Engineer: The binder covers a helical stretch and the neighbouring strands and loops of a target identified as Clostridium pyruvate kinase, possibly a single domain of it.

The target sequence is MNNFTIDRIEGEYAVLETELGDFINIKKDLIDGKFNEGDILVKKGDRFKVDDVLTKNRREYIKNMMKGMWE

The starting nanobody is QLQLVESGGGLVQPGGSLRLSCEASGFVPSGSVNGWYRQAPGKQRELVAFILGDGDAEYADSVKGRFTISRDNAKNTVYLQMNSLRPEDTAIYYCAKFKISFGGGIPTAKEYWGKGTPVTVSS

Predicted structure:
Amino acid sequence: MNNFTIDRIEGEYAVLETELGDFINIKKDLIDGKFNEGDILVKKGDRFKVDDVLTKNRREYIKNMMKGMWE
Amino acid sequence: QLQLVESGGGLVQPGGSLRLSCEASGFVPSGSVNGWYRQAPGKQRELVAFILGDGDAEYADSVKGRFTISRDNAKNTVYLQMNSLRPEDTAIYYCAKFKISFGGGIPTAKEYWGKGTPVTVSS
């Protein structure tokens, strides 16, 4: 799959978590548009773009987890 | 070895203010979510506030308008500004950090908790 989570930014590189749980580094200039740590990127060719729908769904999942809905 | 240390708790009169700090030391996972929880004697732990990586914050209904969570990434510190304190805010306050991994199938969370800082609101 082509979905990646931005784990952190280190200088010119973004550290991405892959769907397998591994980490890869890419240059920040390969990411189109504005991005933040925690955003979900999709790969299009050699470039990456934030997927707003996946990112929003991820944020909702995290908010529910923080509220302790599972107890 | 991430460690979270709370400070700023204490005894304060009703209507007063306190600012809690939560300093992270060691390796700090990026992209994590930061929260404050509290536990009063005889009660279950409850969420007070949390802040996401992009700065979006949410609050429990009981503290909305009185408490503000904020973060200083340069200092690896999360704050909880508590204003208009009431006796029912008396509790041990815990900061927490959650690193959620979405790779490898089912999402998992690594939880980091501080040891807590007591807050007493009393005359």

How should I read the comparisons?

Analyst: Structures and binding outcomes alike are computer predictions, with nothing measured. Each design modifies the incumbent, the best binder so far. Numbering is sequential along each chain, without an antibody scheme.

Engineer: Assume S to R at position 101 and A to M at 109 are introduced in CDR3. Is binding predicted to drop?

Analyst: No, it's predicted to rise, and both carry forward. Where serine only grazes target E17, R101 forms a salt bridge with it, lies against target F23 and hydrogen bonds to the target's G21 backbone. M109 reaches target M69. The longer side chains seem to outweigh lost contacts from binder Y37 and L47, though neither earns the credit alone.

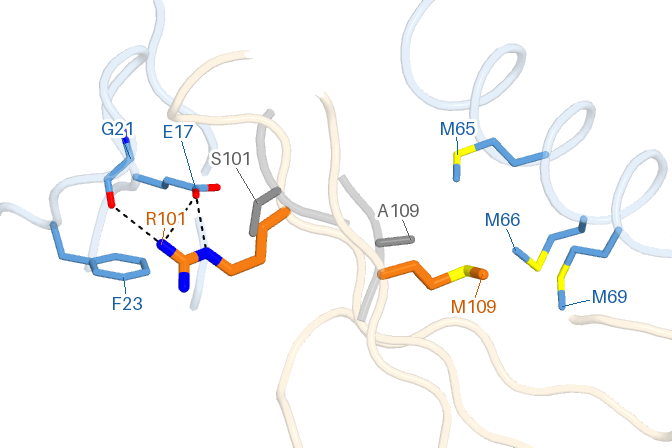
S to R at 101 and A to M at 109, old side chains gray and new orange, with target E17, F23 and M69 in blue. Here and below, any dashes link polar atoms that lie close in one sampled model; only those that persist from model to model count as bonds in the text.

Engineer: Do E to Y at position 58 and G to Y at 103 improve complementarity?

Analyst: No, predicted binding worsens. In CDR2, Y58 touches target K67 but gives up glutamate's salt bridges to it and K63. Y103 trades a backbone hydrogen bond to target E17 for packing on L20 and G21. The added bulk may not repay those polar losses.

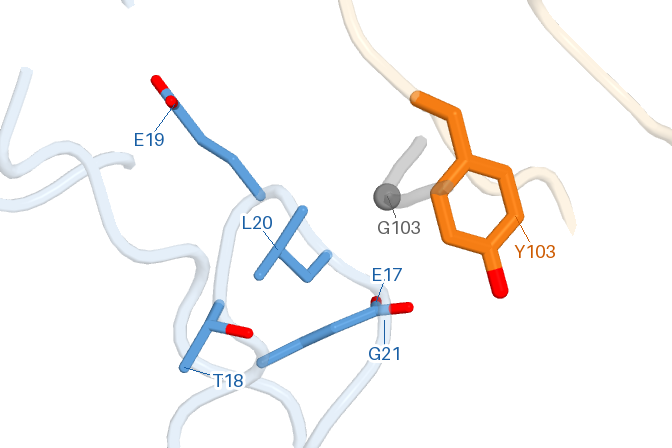
G to Y at 103, with target E17, L20 and G21.

Engineer: Would I regret ordering I to W at position 100 with M to V at 109?

Analyst: Not really; predicted binding is about level, and the incumbent stays. W100 adds target Y61 to its contacts with I62 and M65, while the shorter V109 loses target M69. Gain and loss may cancel.

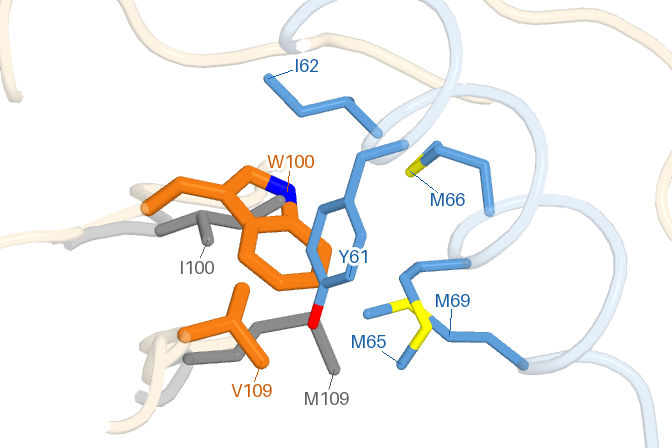
I to W at 100 and M to V at 109, with target Y61, I62, M65 and M69.

Engineer: With F to Y at position 102 and G to Q at 103, is binding predicted to drop?

Analyst: Yes, it's predicted to drop sharply. F102 nestles against target R58, Y61 and I62, whereas tyrosine meets I40 instead, perhaps because its hydroxyl suits that patch poorly. Q103 also loses the backbone bond to target E17.

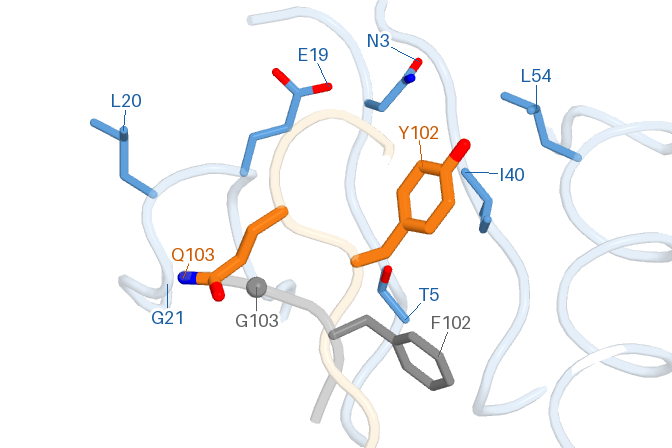
F to Y at 102 and G to Q at 103, with target E19, L20 and I40.

Engineer: Do G to I at position 31 and N to D at 34, in CDR1, improve the fit?

Analyst: Yes, predicted binding improves, making this the incumbent. Neither new residue holds a steady target contact. Nearby, binder S30 gains a hydrogen bond to target D7 and loses packing on R8, but the contacts don't clearly explain the result.

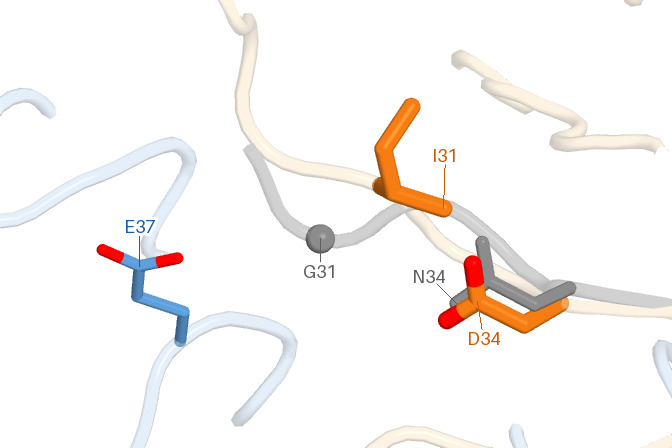
G to I at 31 and N to D at 34, with target E37.

Engineer: Is R to S at position 101 with G to S at 104 something I'd regret ordering?

Analyst: Probably; modelled binding gets worse. S104 keeps the backbone bond to target E19 and adds a hydrogen bond to L20. But S101 loses arginine's hold on target E17, G21 and F23, the likelier cost.

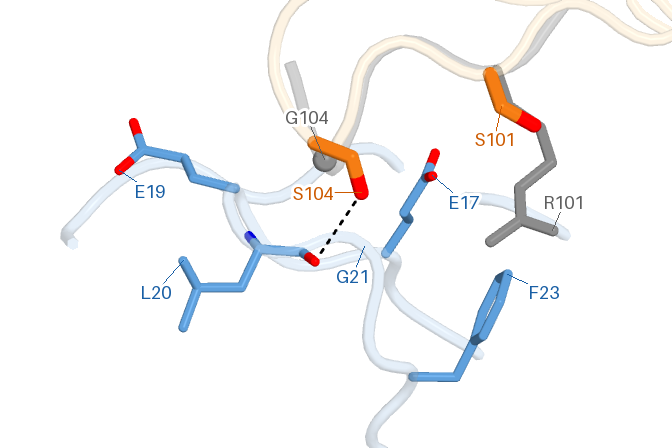
R to S at 101 and G to S at 104, with target E17, E19 and F23.

Engineer: Suppose F to E at position 102 and G to K at 103 go in. Should binding fall?

Analyst: Yes, it's predicted to fall. E102 loses the ring's packing on the target helix, and K103 finds no steady partner. The binder shifts, and its K99 loses a salt bridge to target D7. Charge seems a poor substitute for that packing.

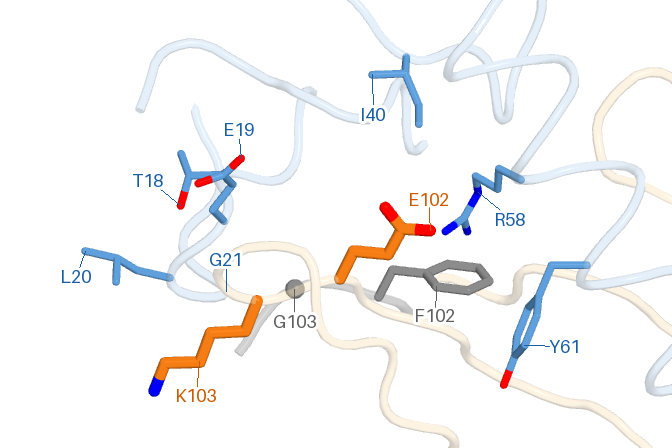
F to E at 102 and G to K at 103, with target E19, I40, R58 and Y61.

Engineer: Do L to W at position 52 and G to N at 103 make the surfaces match better?

Analyst: No, predicted binding worsens. Leucine touches target R59, I62 and K63; tryptophan drops K63, and binder D56 and E58 each lose a salt bridge. The large ring may disturb CDR2, although N103 also loses the backbone bond to target E17.

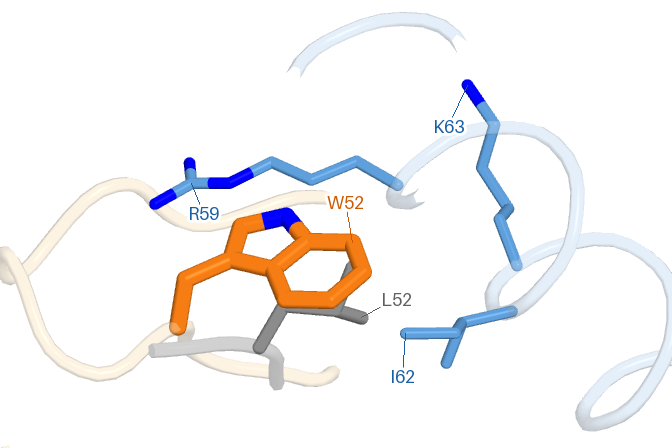
L to W at 52, with target R59, I62 and K63.

Engineer: Would I regret S to N at position 30?

Analyst: No, this single change improves predicted binding and joins the incumbent. Serine hydrogen bonds to target D7; asparagine rests against D7 and E37 and hydrogen bonds with E37 and G38. Binder P29 also settles against target D7 and R8. The broader contact plausibly outweighs losses elsewhere, including binder G103's bond to target E17.

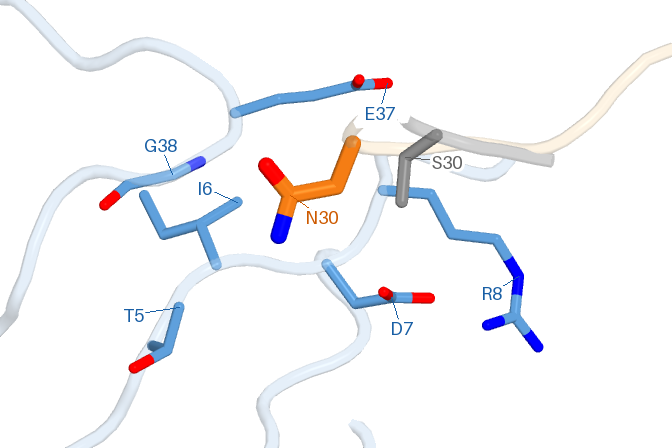
S to N at 30, with target D7, E37 and G38.

Engineer: Assume L to I at position 52 and G to R at 104. Is binding expected to weaken?

Analyst: Yes, it's expected to weaken. Locally, I52 adds target K63, and R104 adds target L20 while keeping the E19 backbone bond. Those gains don't explain the outcome; the cost may lie elsewhere, since binder L47, D54 and R101 each lose some packing.

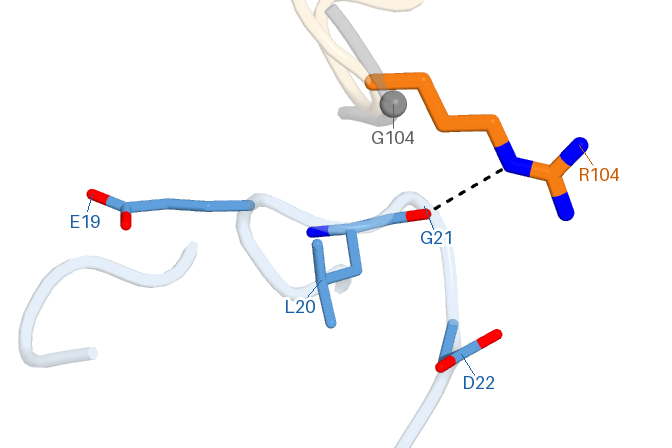
G to R at 104, with target E19 and L20.

Engineer: Do P to S at position 29 and G to P at 104 improve complementarity?

Analyst: No, computed binding worsens. S29 adds a hydrogen bond to target D7. P104 touches target L20 but loses the backbone bond to E19, while binder R101 loses packing. Proline lacks an amide hydrogen and restricts the backbone, which may not suit this loop.

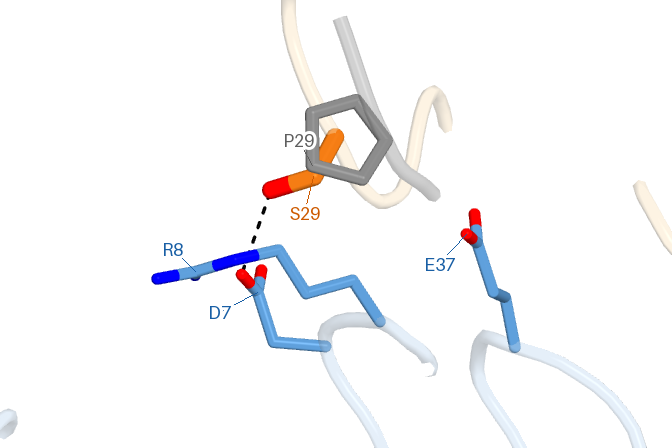
P to S at 29, with target D7 and R8.

Engineer: Would I regret ordering E to A at position 58 with G to H at 103?

Analyst: Not really; predicted binding is about the same, so the incumbent stays. A58 keeps contact with target W70 but loses K63 and the K67 salt bridge. H103, like glycine here, only brushes the target. That bridge seems dispensable, at least in this pairing.

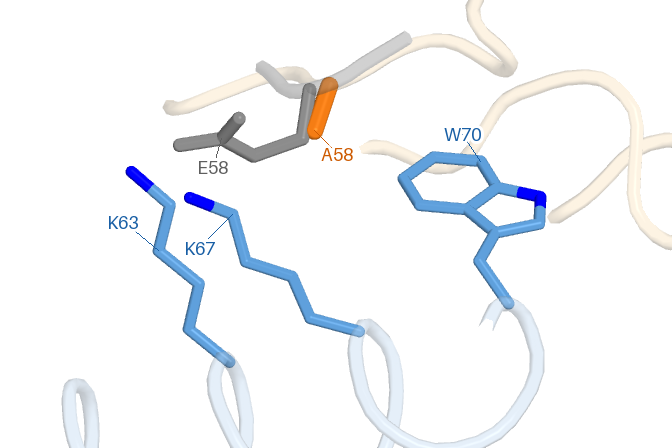
E to A at 58, with target K63, K67 and W70.

Engineer: Take I to F at position 100 and F to Q at 102. Is a drop predicted?

Analyst: Yes, a large drop is predicted. F100 retains target I62 and M65, but Q102 leaves target R58, Y61 and I62 for T5 and E19. Binder P107 loses target Y61 too. Removing the ring at 102 is the likelier cause.

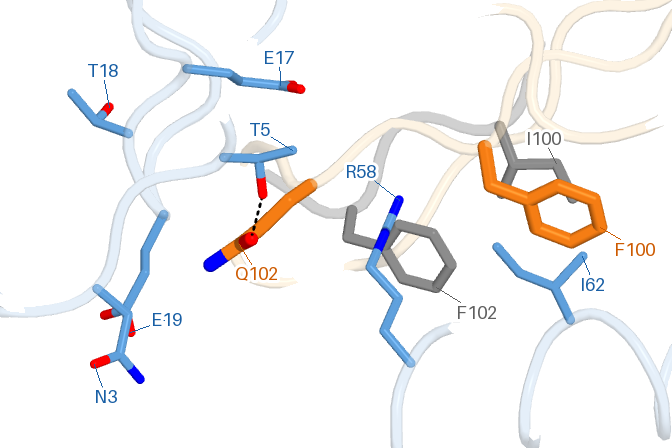
I to F at 100 and F to Q at 102, with target T5, E19, R58 and I62.

Engineer: Do E to D at position 58 and K to G at 99 give a better fit?

Analyst: No, predicted binding is far worse. D58 keeps the salt bridge to target K67 but loses its packing. G99 cannot bridge to target D7, and binder P29 and N30 lose contacts as well. Since alanine is tolerated at 58 in another pairing, I suspect the missing lysine.

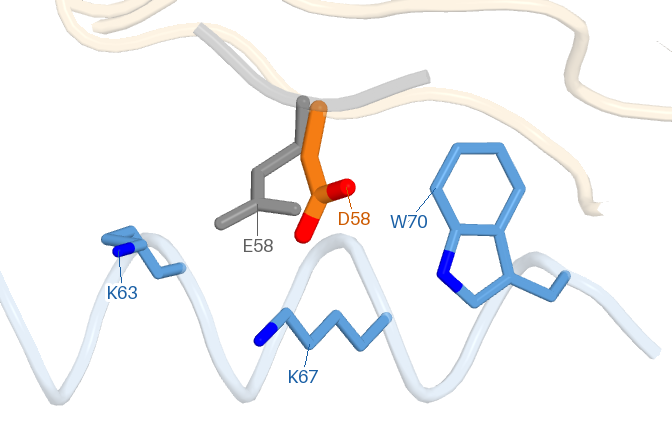
E to D at 58, with target K63, K67 and W70.

Engineer: Is F to V at position 50 with F to E at 102 an order I'd regret?

Analyst: Probably; predicted binding gets much worse. The smaller V50 keeps target M66 and W70 but loses K63 and K67. E102 forms a salt bridge with target R58 yet leaves Y61 and I62, and the binder shifts. The new charge pair apparently cannot replace the aromatic packing.

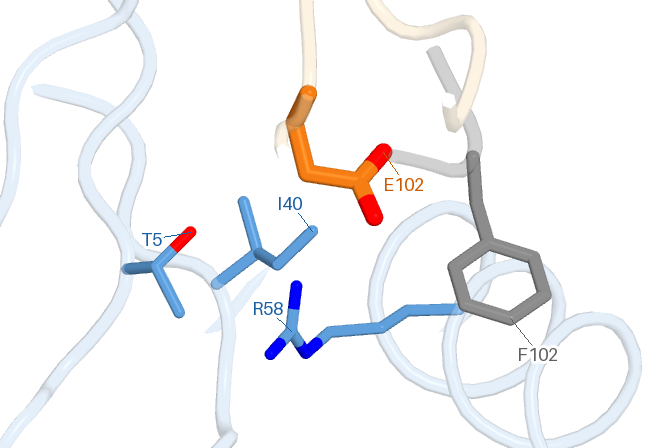
F to E at 102, with target T5, I40 and R58 and the old binder overlaid on the new pose.

Engineer: Assume K to N at position 99 and R to H at 101. Does predicted binding drop?

Analyst: Yes, it's predicted to drop. N99 loses the salt bridge to target D7. H101 still lies against target E17 and F23, but without the salt bridge or the G21 hydrogen bond. This acidic patch seems to prefer long, positive side chains.

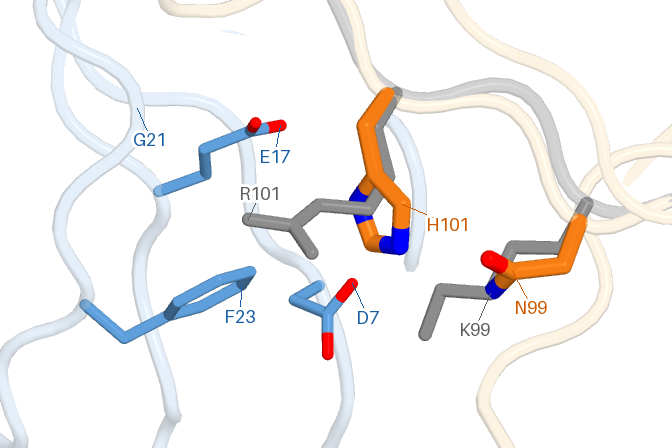
K to N at 99 and R to H at 101, with target D7, E17, G21 and F23.

Engineer: Do N to G at position 30 and I to V at 31 improve complementarity?

Analyst: Yes, predicted binding improves, and both enter the incumbent. G30 exchanges asparagine's contacts for a backbone bond to target D7, and V31 meets target G38, where isoleucine has no steady contact. Binder F27 and P29 now reach target R8 and F23, respectively. Smaller residues may let CDR1 reseat.

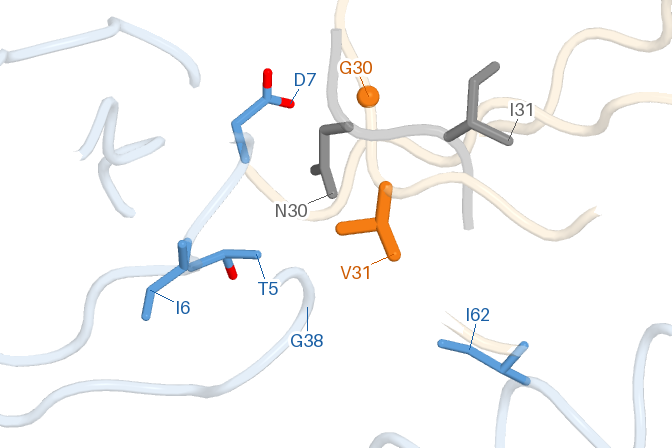
N to G at 30 and I to V at 31, with target D7 and G38 and the old binder overlaid on the new pose.

Engineer: Would I regret F to Y at position 50 with G to S at 53?

Analyst: Not really; predicted binding is roughly unchanged, and neither is kept. Y50 holds target M66 and swaps K63 for W70. S53 adds hydrogen bonds to target E37 and R59, perhaps offset by binder E58 losing its bridge to target K67.

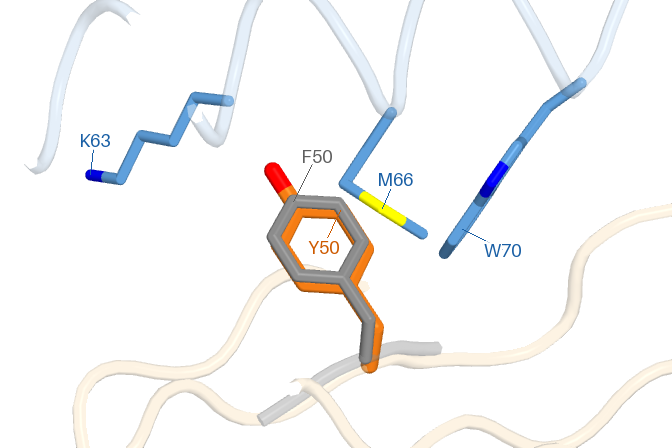
F to Y at 50, with target K63, M66 and W70.

Engineer: Which design ranks highest overall?

Analyst: The one carrying G30, V31, D34, R101 and M109. Its predicted binding is far better than the start's, and its interface is modelled with confidence.

Its sequence is QLQLVESGGGLVQPGGSLRLSCEASGFVPGVSVDGWYRQAPGKQRELVAFILGDGDAEYADSVKGRFTISRDNAKNTVYLQMNSLRPEDTAIYYCAKFKIRFGGGIPTMKEYWGKGTPVTVSS

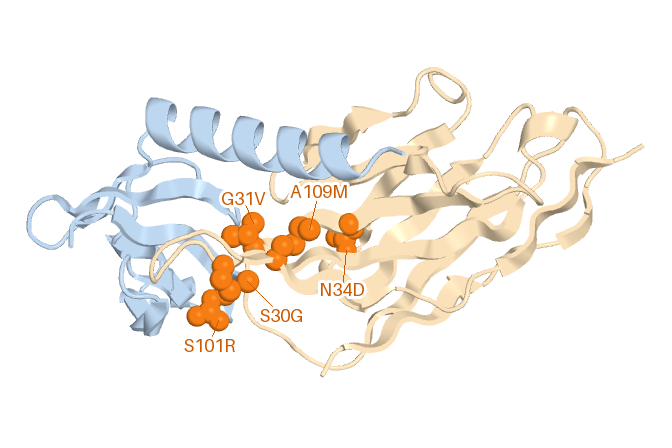
The whole final complex, target pale blue and binder pale orange, with side chains that differ from the start as orange spheres.

Engineer: What does this target want from a binder?

Analyst: The predictions favor hydrophobic cover along the target helix: binder F102 against target R58, Y61 and I62, supported by binder F50, L52, F98, I100 and M109. They favor arginine at 101 facing target E17, and retaining lysine at 99, although its bridge to target D7 is not among the final contacts. Acidic CDR2 residues meet the helix's positive charges, with some latitude at 58. Small residues suit 30 and 31 together, and glycines at 103 and 104 make backbone bonds to target E17 and E19.

The predictions argue most against polar or charged replacements for binder F102, tyrosine included, and also against removing the positive charge at 99 or 101 or replacing G104. Those changes all come in pairs, so each position's share remains an inference.